User: The target is a helix-turn-helix domain-containing protein from Clostridium paraputrificum, and the binder is a nanobody. What is this protein, and which part of it does the nanobody face?
Target sequence: MTQGEKLQKLIEDCFNGDRGECASILGISESTVSRIINGNNKPGRSVIAKIMNYCNENNIDFNKYLSF
Starting nanobody, the first parent sequence: QVQLVESGGGVVQTGDSLMLSCTVSGHTSGIRVTGWFRQTPRKQREFVAAIVLSDGVTIYGNSVKGRFTVSRDNAKNMVYLRMNSLKPEDTAVYFCAVRSSLRHSLKLAEYYEYWGQGTQVTVSS

Predicted structure:
Amino acid sequence: MTQGEKLQKLIEDCFNGDRGECASILGISESTVSRIINGNNKPGRSVIAKIMNYCNENNIDFNKYLSF
Amino acid sequence: QVQLVESGGGVVQTGDSLMLSCTVSGHTSGIRVTGWFRQTPRKQREFVAAIVLSDGVTIYGNSVKGRFTVSRDNAKNMVYLRMNSLKPEDTAVYFCAVRSSLRHSLKLAEYYEYWGQGTQVTVSS
Repeated sequence: MTQGEKLQKLIEDCFNGDRGECASILGISESTVSRIINGNNKPGRSVIAKIMNYCNENNIDFNKYLSF
Repeated sequence: QVQLVESGGGVVQTGDSLMLSCTVSGHTSGIRVTGWFRQTPRKQREFVAAIVLSDGVTIYGNSVKGRFTVSRDNAKNMVYLRMNSLKPEDTAVYFCAVRSSLRHSLKLAEYYEYWGQGTQVTVSS
């Protein structure tokens, strides 16, 4: 799975498909979410850290949603 | 062992503002989110707004975005819903609810663990 596909999976699994809610809860912009999903950008270190923090705080295996 | 009490409901006119309060008491240490839901005259329960208590992040339902504001006062264990530009379709019983997890969408009522008894808001045309 691409990183964009993994972010879309996170949105489906944890945010009921709502990109806006995902962006708000993770503390990133909706435009950043869209660029990553569309394959225009790779997530930077700050975005990766925010996804990891969300997963860790909620007992989610972040390896489901991030590639290292 | 968590109790929620809503207050501030009443009858107002179209265009008016109203502020609801939710007071949370009991075993509150694990609570991470307070949400507002409403049951309309159509008898559908609808998500209104939620706030993450630790960082103040807010989520709004589409029908209230831009008109309603949720805020918190953690020192008082209170959450507020300020409702501006009220319309007759906002007429409903408003419930506050709390939950301990961010794992699932905050818009889904099934993940809220404790609920208040509700307060009536009626908006006349």

Model: Helix-turn-helix domains are small helical folds that typically bind DNA, and the sequence here may be just one domain of a longer protein. The modelled site combines helix residues (D13, C14, E21, S24, I25, Y54, E57, N58) with loop residues (F15, N16, D18, N59, I60). It is rich in acid, from D13, D18, E21 and E57, with greasy spots at I25 and I60 and polar amides at N16, N58 and N59.

The nanobody reaches it with all three binding loops. R32 in CDR1 meets target E57 and N58, V57 and I59 in CDR2 lie against the I25 area, and CDR3 residues 102 to 108 cover much of the rest. Residues are numbered sequentially along each chain, not by an antibody scheme. The structures and the effects of mutation are all computed, not measured: each change is judged by how a structure prediction model rates the interface.

User: Start in CDR3. What does the replacement R103K do to the parent sequence?

Model: It is predicted to leave binding about the same, so the parent sequence stays as it is. The binder's R103 uses its side chain to hydrogen-bond the backbone of target N59, rests on I60, and bonds Y54 through its own backbone. K103 gives up the N59 and Y54 bonds, but its backbone bonds N58 and its side chain lies against N58 and I60. Lysine keeps the positive charge and a long, flexible chain, which probably explains why so little changes.

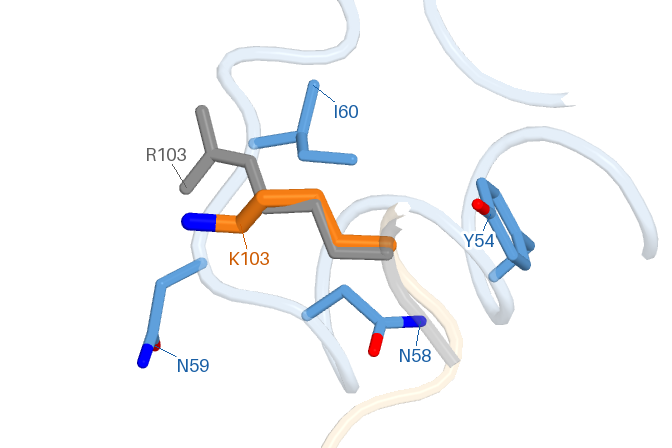
R103K, with the old side chain in gray, the new one in orange and target residues Y54, N58, N59 and I60 in blue. Only one of the repeated predictions is pictured each time, with dashes for its possible hydrogen bonds; the discussion ignores those that don't recur across predictions.

User: What about S105V, a little further along CDR3?

Model: This mutant is a far poorer predicted binder, and S105 is kept. In the parent sequence, S105 shares a backbone-to-backbone hydrogen bond with target C14, touches F15, and hydrogen-bonds E21. With V105 the model no longer places the nanobody with confidence, so there are no new contacts to compare. Valine is bulkier than serine and has no hydroxyl to bond E21; either could plausibly matter.

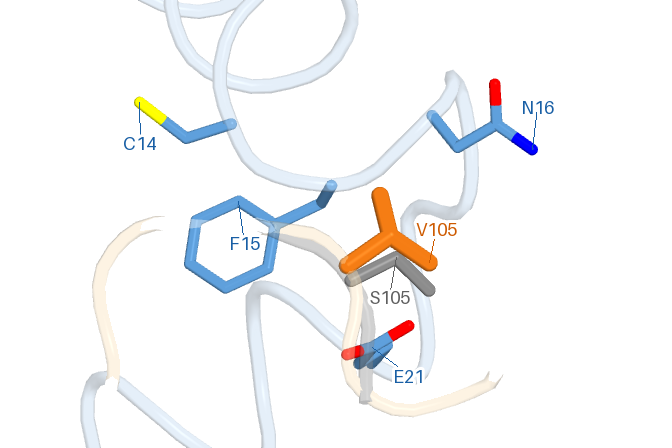
S105V laid onto the earlier design's pose, near target residues C14, F15, N16 and E21.

User: Back at position 103, what if the replacement is R103W?

Model: R103W is predicted to impair binding, so R103 remains. W103 covers more of the target's surface, touching C14, N58 and I60, and its backbone bonds N58. It loses the bonds to Y54 and to the backbone of N59. K103 loses those same two bonds at no predicted cost, so they are unlikely to be the whole story. The likelier problem is tryptophan itself, which is bulky and carries no positive charge for this acidic surface.

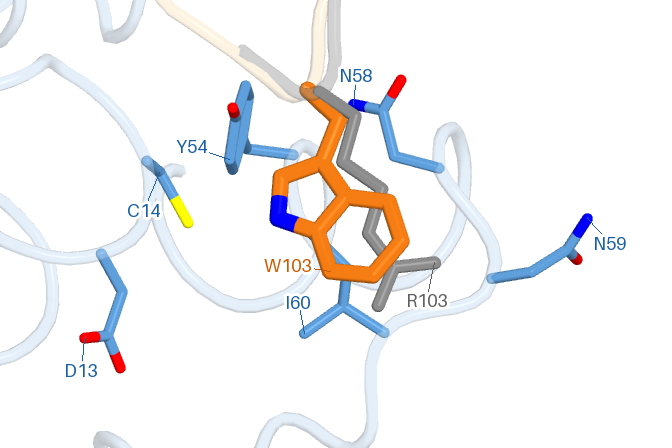
R103W beside target residues D13, C14, Y54, N58, N59 and I60.

User: In CDR2, how does I59L compare with the parent sequence?

Model: The two are nearly level in predicted binding, and I59 stays. I59 lies against target E21 and I25, while L59 keeps only the contact with E21. Leucine and isoleucine are equally greasy and similar in size, so the site presumably tolerates the swap even with one contact fewer.

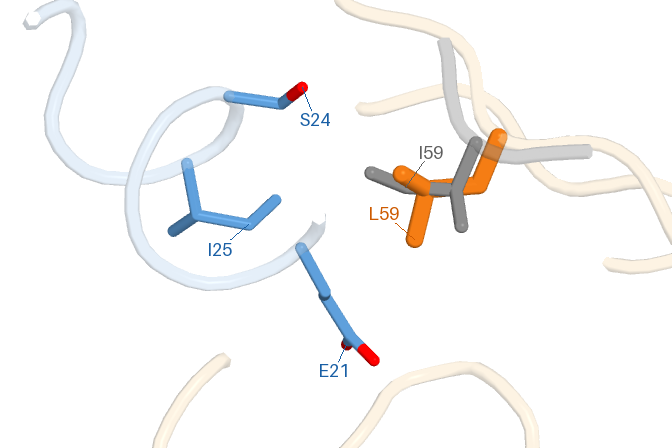
I59L beside target residues E21, S24 and I25.

User: Now a double mutant in CDR3, S105N with K107T. What happens?

Model: Predicted binding falls sharply, and neither replacement is kept. In the parent sequence, S105 contacts C14, F15 and E21 on the target, and K107 forms a salt bridge with D18. The model finds no trustworthy placement for the double mutant. T107 cannot form that salt bridge, having no charge, and N105 is larger than serine. The two changes arrive together, so the loss cannot be assigned to either one.

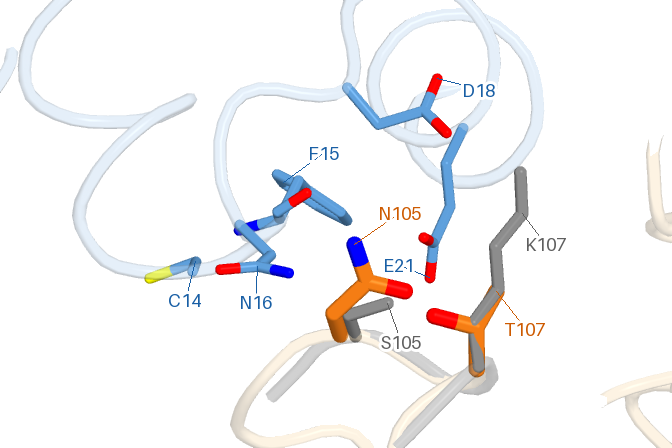
S105N and K107T laid onto the earlier design's pose, near target residues C14, F15, N16, D18 and E21.

User: And the pair L102P and L106G, also in CDR3?

Model: This pair is predicted to diminish binding greatly, so both leucines stay. Each contributes through its backbone: L102 bonds target Y54 and N58, and L106 bonds E21. The mutant's pose is too uncertain to read contacts from. Proline stiffens a chain and glycine loosens it, so the loop may no longer hold the shape those backbone bonds need. Which replacement does more harm is unknown.

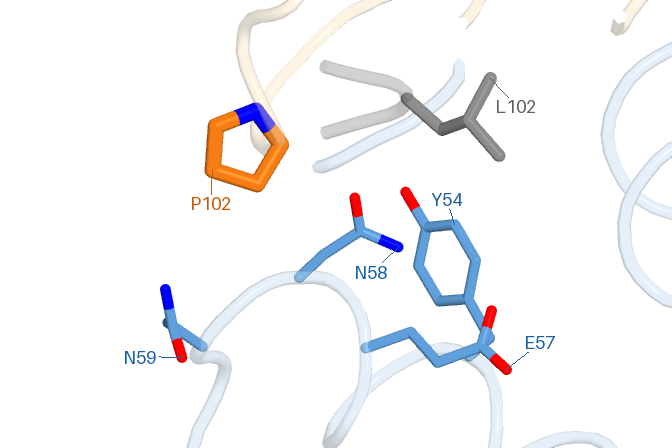
L102P and L106G laid onto the earlier design's pose, near target residues Y54, E57, N58 and N59.

User: Take position 102 alone, then. What does L102K do?

Model: L102K is a better predicted binder, and it becomes the new parent sequence. K102 keeps the backbone bonds to target Y54 and N58 and adds a salt bridge with E57. The neighbouring R103 now also rests against N58. The likely reason is charge: leucine offers nothing to the acidic E57, whereas lysine does.

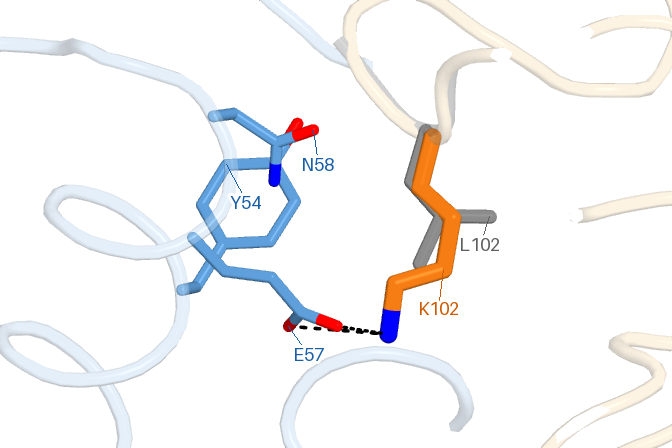
L102K beside target residues Y54, E57 and N58.

User: With K102 in the parent sequence, what do K102M and R103K do together?

Model: Together they are predicted to improve binding again, so M102 and K103 both enter the parent sequence. M102 loses the salt bridge with target E57 but settles against I25, and its backbone bonds to Y54 and N58 remain. K103 keeps its contact with I60 but loses those with N58, while the binder's R32 gains a hydrogen bond to N58. Methionine's long, greasy side chain plausibly suits I25. R103K alone was neutral in the starting design, which hints that M102 matters more, but the pair is not separated here.

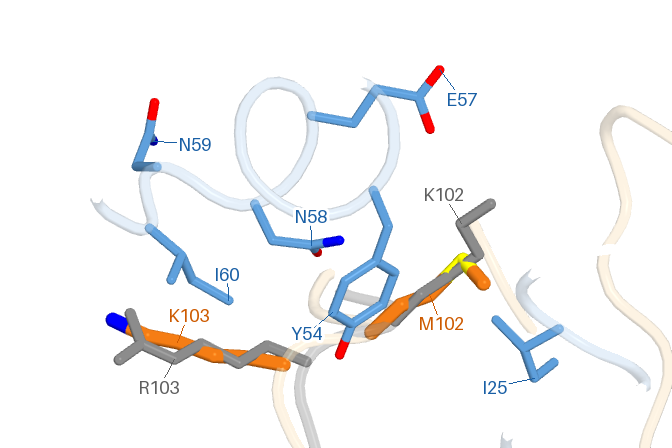
K102M and R103K beside target residues I25, Y54, E57, N58, N59 and I60.

User: Moving to CDR1, what is the effect of R32F?

Model: Predicted binding drops steeply, and R32 stays. In the parent sequence, R32 forms a salt bridge with target E57, hydrogen-bonds that residue's backbone, and bonds N58. F32 makes no lasting contact with the target, and M102 loses its hold on I25 as well. Phenylalanine has neither charge nor hydrogen-bonding groups in its side chain, so it cannot stand in for arginine next to an acid.

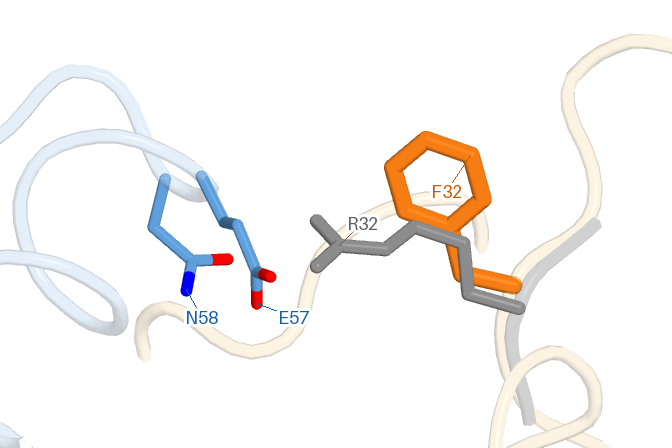
R32F beside target residues E57 and N58.

User: At the far end of the CDR3 contacts, what does L108H do?

Model: It makes a much poorer predicted binder, so L108 is retained. L108 simply lies against target N16. H108 still does that and adds a hydrogen bond to N16, so the listed contacts don't explain the loss. Histidine is more polar than leucine, and perhaps this position needs a greasy side chain for reasons the contacts do not show.

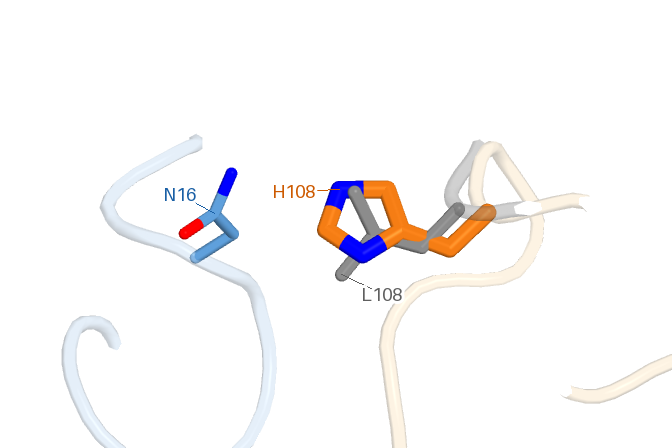
L108H beside target residue N16.

User: How about R32N together with S105R?

Model: This double mutant is predicted to impair binding severely, and the parent sequence is unchanged. R32 holds target E57 and N58, and S105 holds C14, F15 and E21, so both ends of the interface are altered at once. No reliable pose results. N32 is shorter than arginine and uncharged, while R105 puts a long chain where a small one sat. Either could be responsible, and this mutant cannot say which.

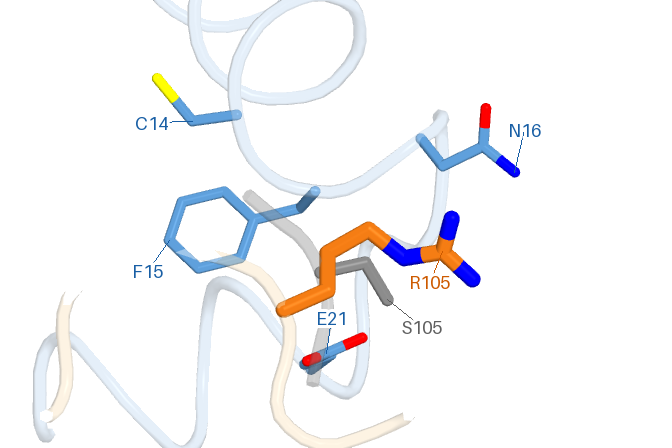
The S105R part of the double mutant, beside target residues C14, F15, N16 and E21.

User: L106 has changed only alongside L102 so far. What does L106F do on its own?

Model: L106F greatly diminishes predicted binding, and L106 stays. The contact listed for L106 is a backbone hydrogen bond to target E21, which any residue other than proline could in principle make. Yet with F106 the model loses confidence in the whole pose. Phenylalanine is bulkier and more rigid than leucine, so the loop may not be able to fit it.

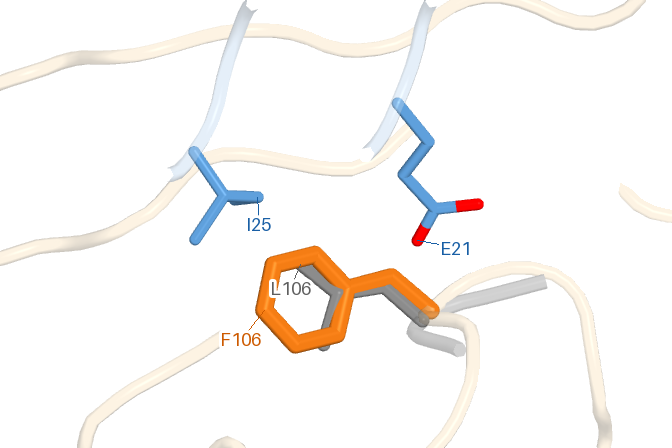
L106F beside target residues E21 and I25.

User: Next, M102L with S105P. Where does that land?

Model: Far below the parent sequence in predicted binding, so M102 and S105 both remain. M102 touches target I25 and bonds Y54 and N58 through its backbone; S105 makes its usual contacts with C14, F15 and E21. None can be traced in the mutant, whose placement is uncertain. Proline has no backbone NH to offer and no hydroxyl, which makes P105 a plausible culprit, but L102 came with it and the blame stays shared.

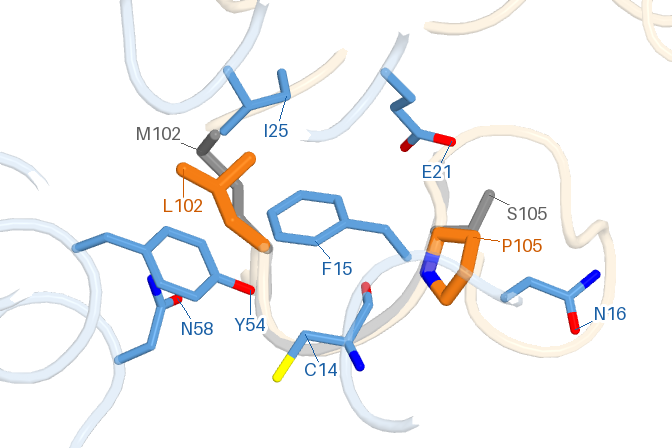
M102L and S105P laid onto the earlier design's pose, near target residues C14, F15, N16, E21, I25, Y54 and N58.

User: If F106 is too bulky, what about a long, charged side chain there, L106R?

Model: That too is a far poorer predicted binder, and L106 holds its place. Arginine's positive charge might be expected to suit target E21, which L106 bonds through its backbone, but no confident pose emerges to show such a pairing. R106 is both larger and far more polar than leucine. Taken with F106, this suggests the position has little tolerance for a bigger side chain.

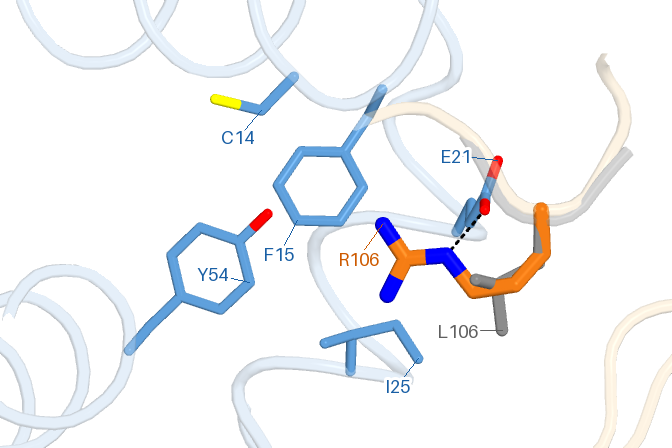
L106R beside target residues C14, F15, E21, I25 and Y54.

User: Back in CDR2, what does D55N do?

Model: D55N is predicted to boost binding, and N55 joins the parent sequence. Neither D55 nor N55 makes a lasting contact with the target. The one gain listed is elsewhere, where K103 now rests against N58, and that hardly accounts for the result. One possibility is charge: the replacement removes a negative charge from a binder that faces an acidic surface.

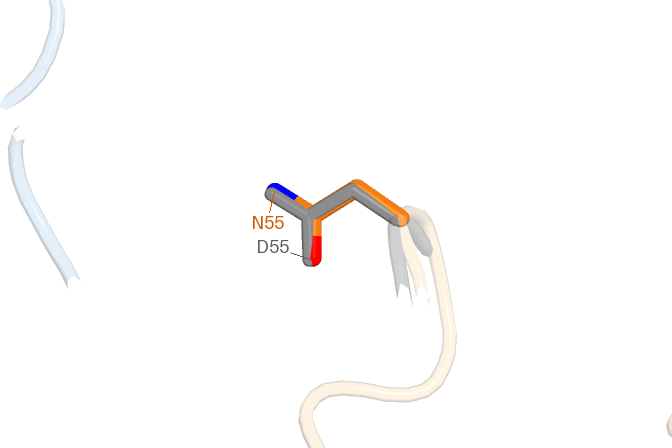
D55N in CDR2, where no target residue is close enough to be drawn.

User: H104 sits between two contact residues in CDR3. What does H104Y do to this parent sequence?

Model: It is a poorer predicted binder, so H104 stays. H104 only grazes target D13 and C14. Y104 gains a backbone bond to Y54, K103 gains one to N58, and L106 now touches I25, while R32 loses its hydrogen bond to N58. With more contacts gained than lost, the list does not explain the decline. Tyrosine's extra bulk may strain the loop.

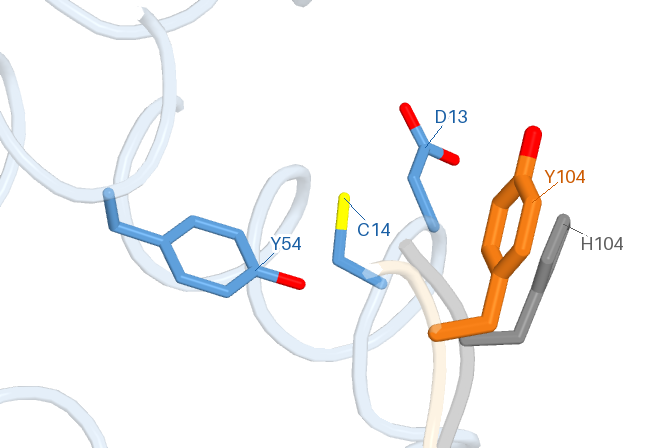
H104Y beside target residues D13, C14 and Y54.

User: Position 105 has not yet seen lysine. What about S105K?

Model: Predicted binding collapses here as well, and S105 stays. Lysine could in principle pair with target E21, which S105 hydrogen-bonds, but the model offers no dependable pose. V105 failed on its own too, and it is uncharged. What valine and lysine share is being larger than serine, so limited room beside C14 and F15 is a reasonable inference.

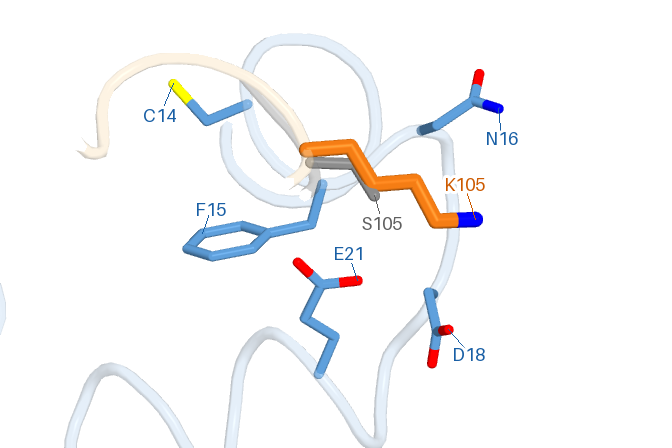
S105K beside target residues C14, F15, N16, D18 and E21.

User: And I59Y combined with H104Y?

Model: The pair is predicted to impair binding badly, so I59 and H104 remain. Y59 actually touches more of the target than I59 does, reaching E21, S24 and I25 and hydrogen-bonding the backbone of I25. K103 also gains backbone bonds to Y54 and N58, though R32 loses N58. The contacts therefore don't explain the fall. H104Y alone costs less on this same parent sequence, which suggests that I59Y adds harm, perhaps through its bulk.

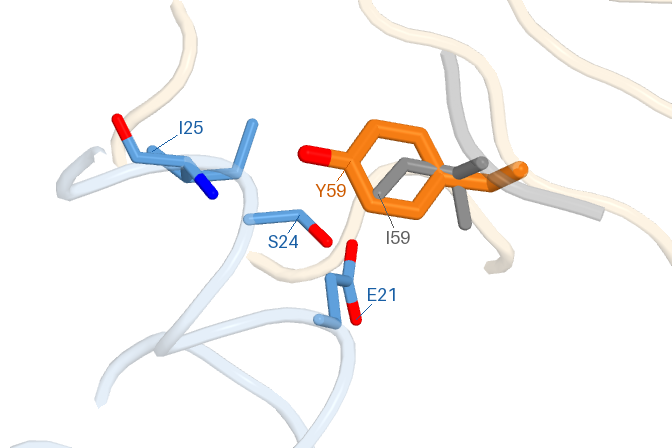
The I59Y part of the double mutant, beside target residues E21, S24 and I25.

User: In CDR1, what do R32K and T34M do together?

Model: They are predicted to diminish binding, and the parent sequence keeps R32 and T34. R32 hydrogen-bonds target N58 and the backbone of E57, whereas K32 only brushes E57. Position 34 has no lasting contact before or after. K103 gains backbone bonds to Y54 and N58, and L106 touches I25, but these do not make up the difference. Lysine keeps the charge but has fewer hydrogen-bonding groups than arginine, a likely factor, although M34 cannot be ruled out.

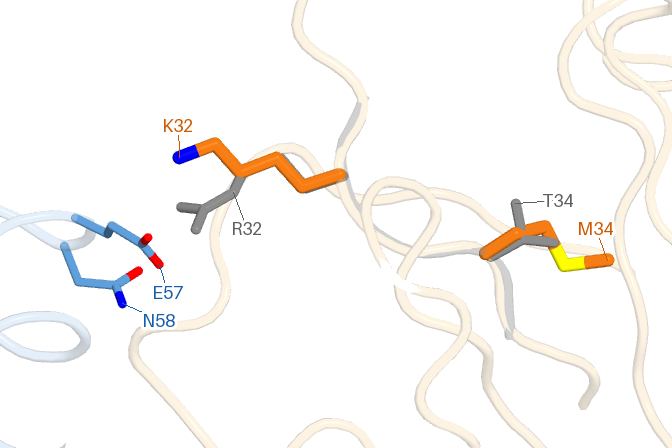
R32K and T34M beside target residues E57 and N58.

User: Which sequence is the best overall, and how does it differ from the start?

Model: The best is the parent sequence as it now stands, with D55N, L102M and R103K relative to the start. It is a far better predicted binder than the starting nanobody, and its modelled interface is confident.
Best nanobody: QVQLVESGGGVVQTGDSLMLSCTVSGHTSGIRVTGWFRQTPRKQREFVAAIVLSNGVTIYGNSVKGRFTVSRDNAKNMVYLRMNSLKPEDTAVYFCAVRSSMKHSLKLAEYYEYWGQGTQVTVSS

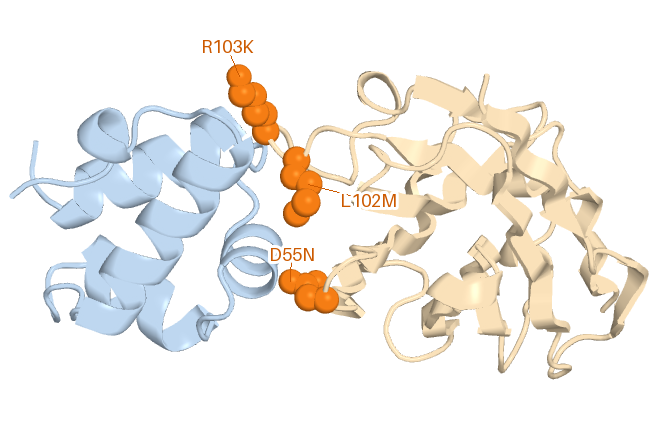
The whole complex, with the target in pale blue, the binder in pale orange and the changed side chains as orange spheres.

User: So what does this target want from a binder?

Model: The predictions favor an arginine at position 32, facing target E57 and N58. Phenylalanine there is heavily penalized, and lysine, tested only alongside T34M, also looks weaker. In CDR2, they favor a compact greasy residue at 59 against E21 and I25: isoleucine and leucine are about equal, while tyrosine appears harmful. Asparagine is preferred to aspartate at 55, perhaps because the target's surface is already acidic.

CDR3 carries the most. Position 102 does well with a long side chain, either lysine towards E57 or, better in combination with K103, methionine against I25. Position 103 accepts arginine or lysine but not tryptophan. Position 105 calls for a small serine near C14, F15 and E21; every replacement tried there, alone or paired, comes with a large predicted loss. Position 106 favors leucine, since both phenylalanine and arginine fail on their own, and 108 favors leucine over histidine. K107 has a sensible partner in D18, but its value was never tested alone.

What to avoid, on these predictions, is bulk in the middle of CDR3, including tyrosine at 104, and the loss of positive charge opposite E57. Extra contacts are also no guarantee: W103, H108 and the Y59 and Y104 pair all gain some and are still predicted to bind less well. Whether any of these nanobodies binds in reality remains unknown.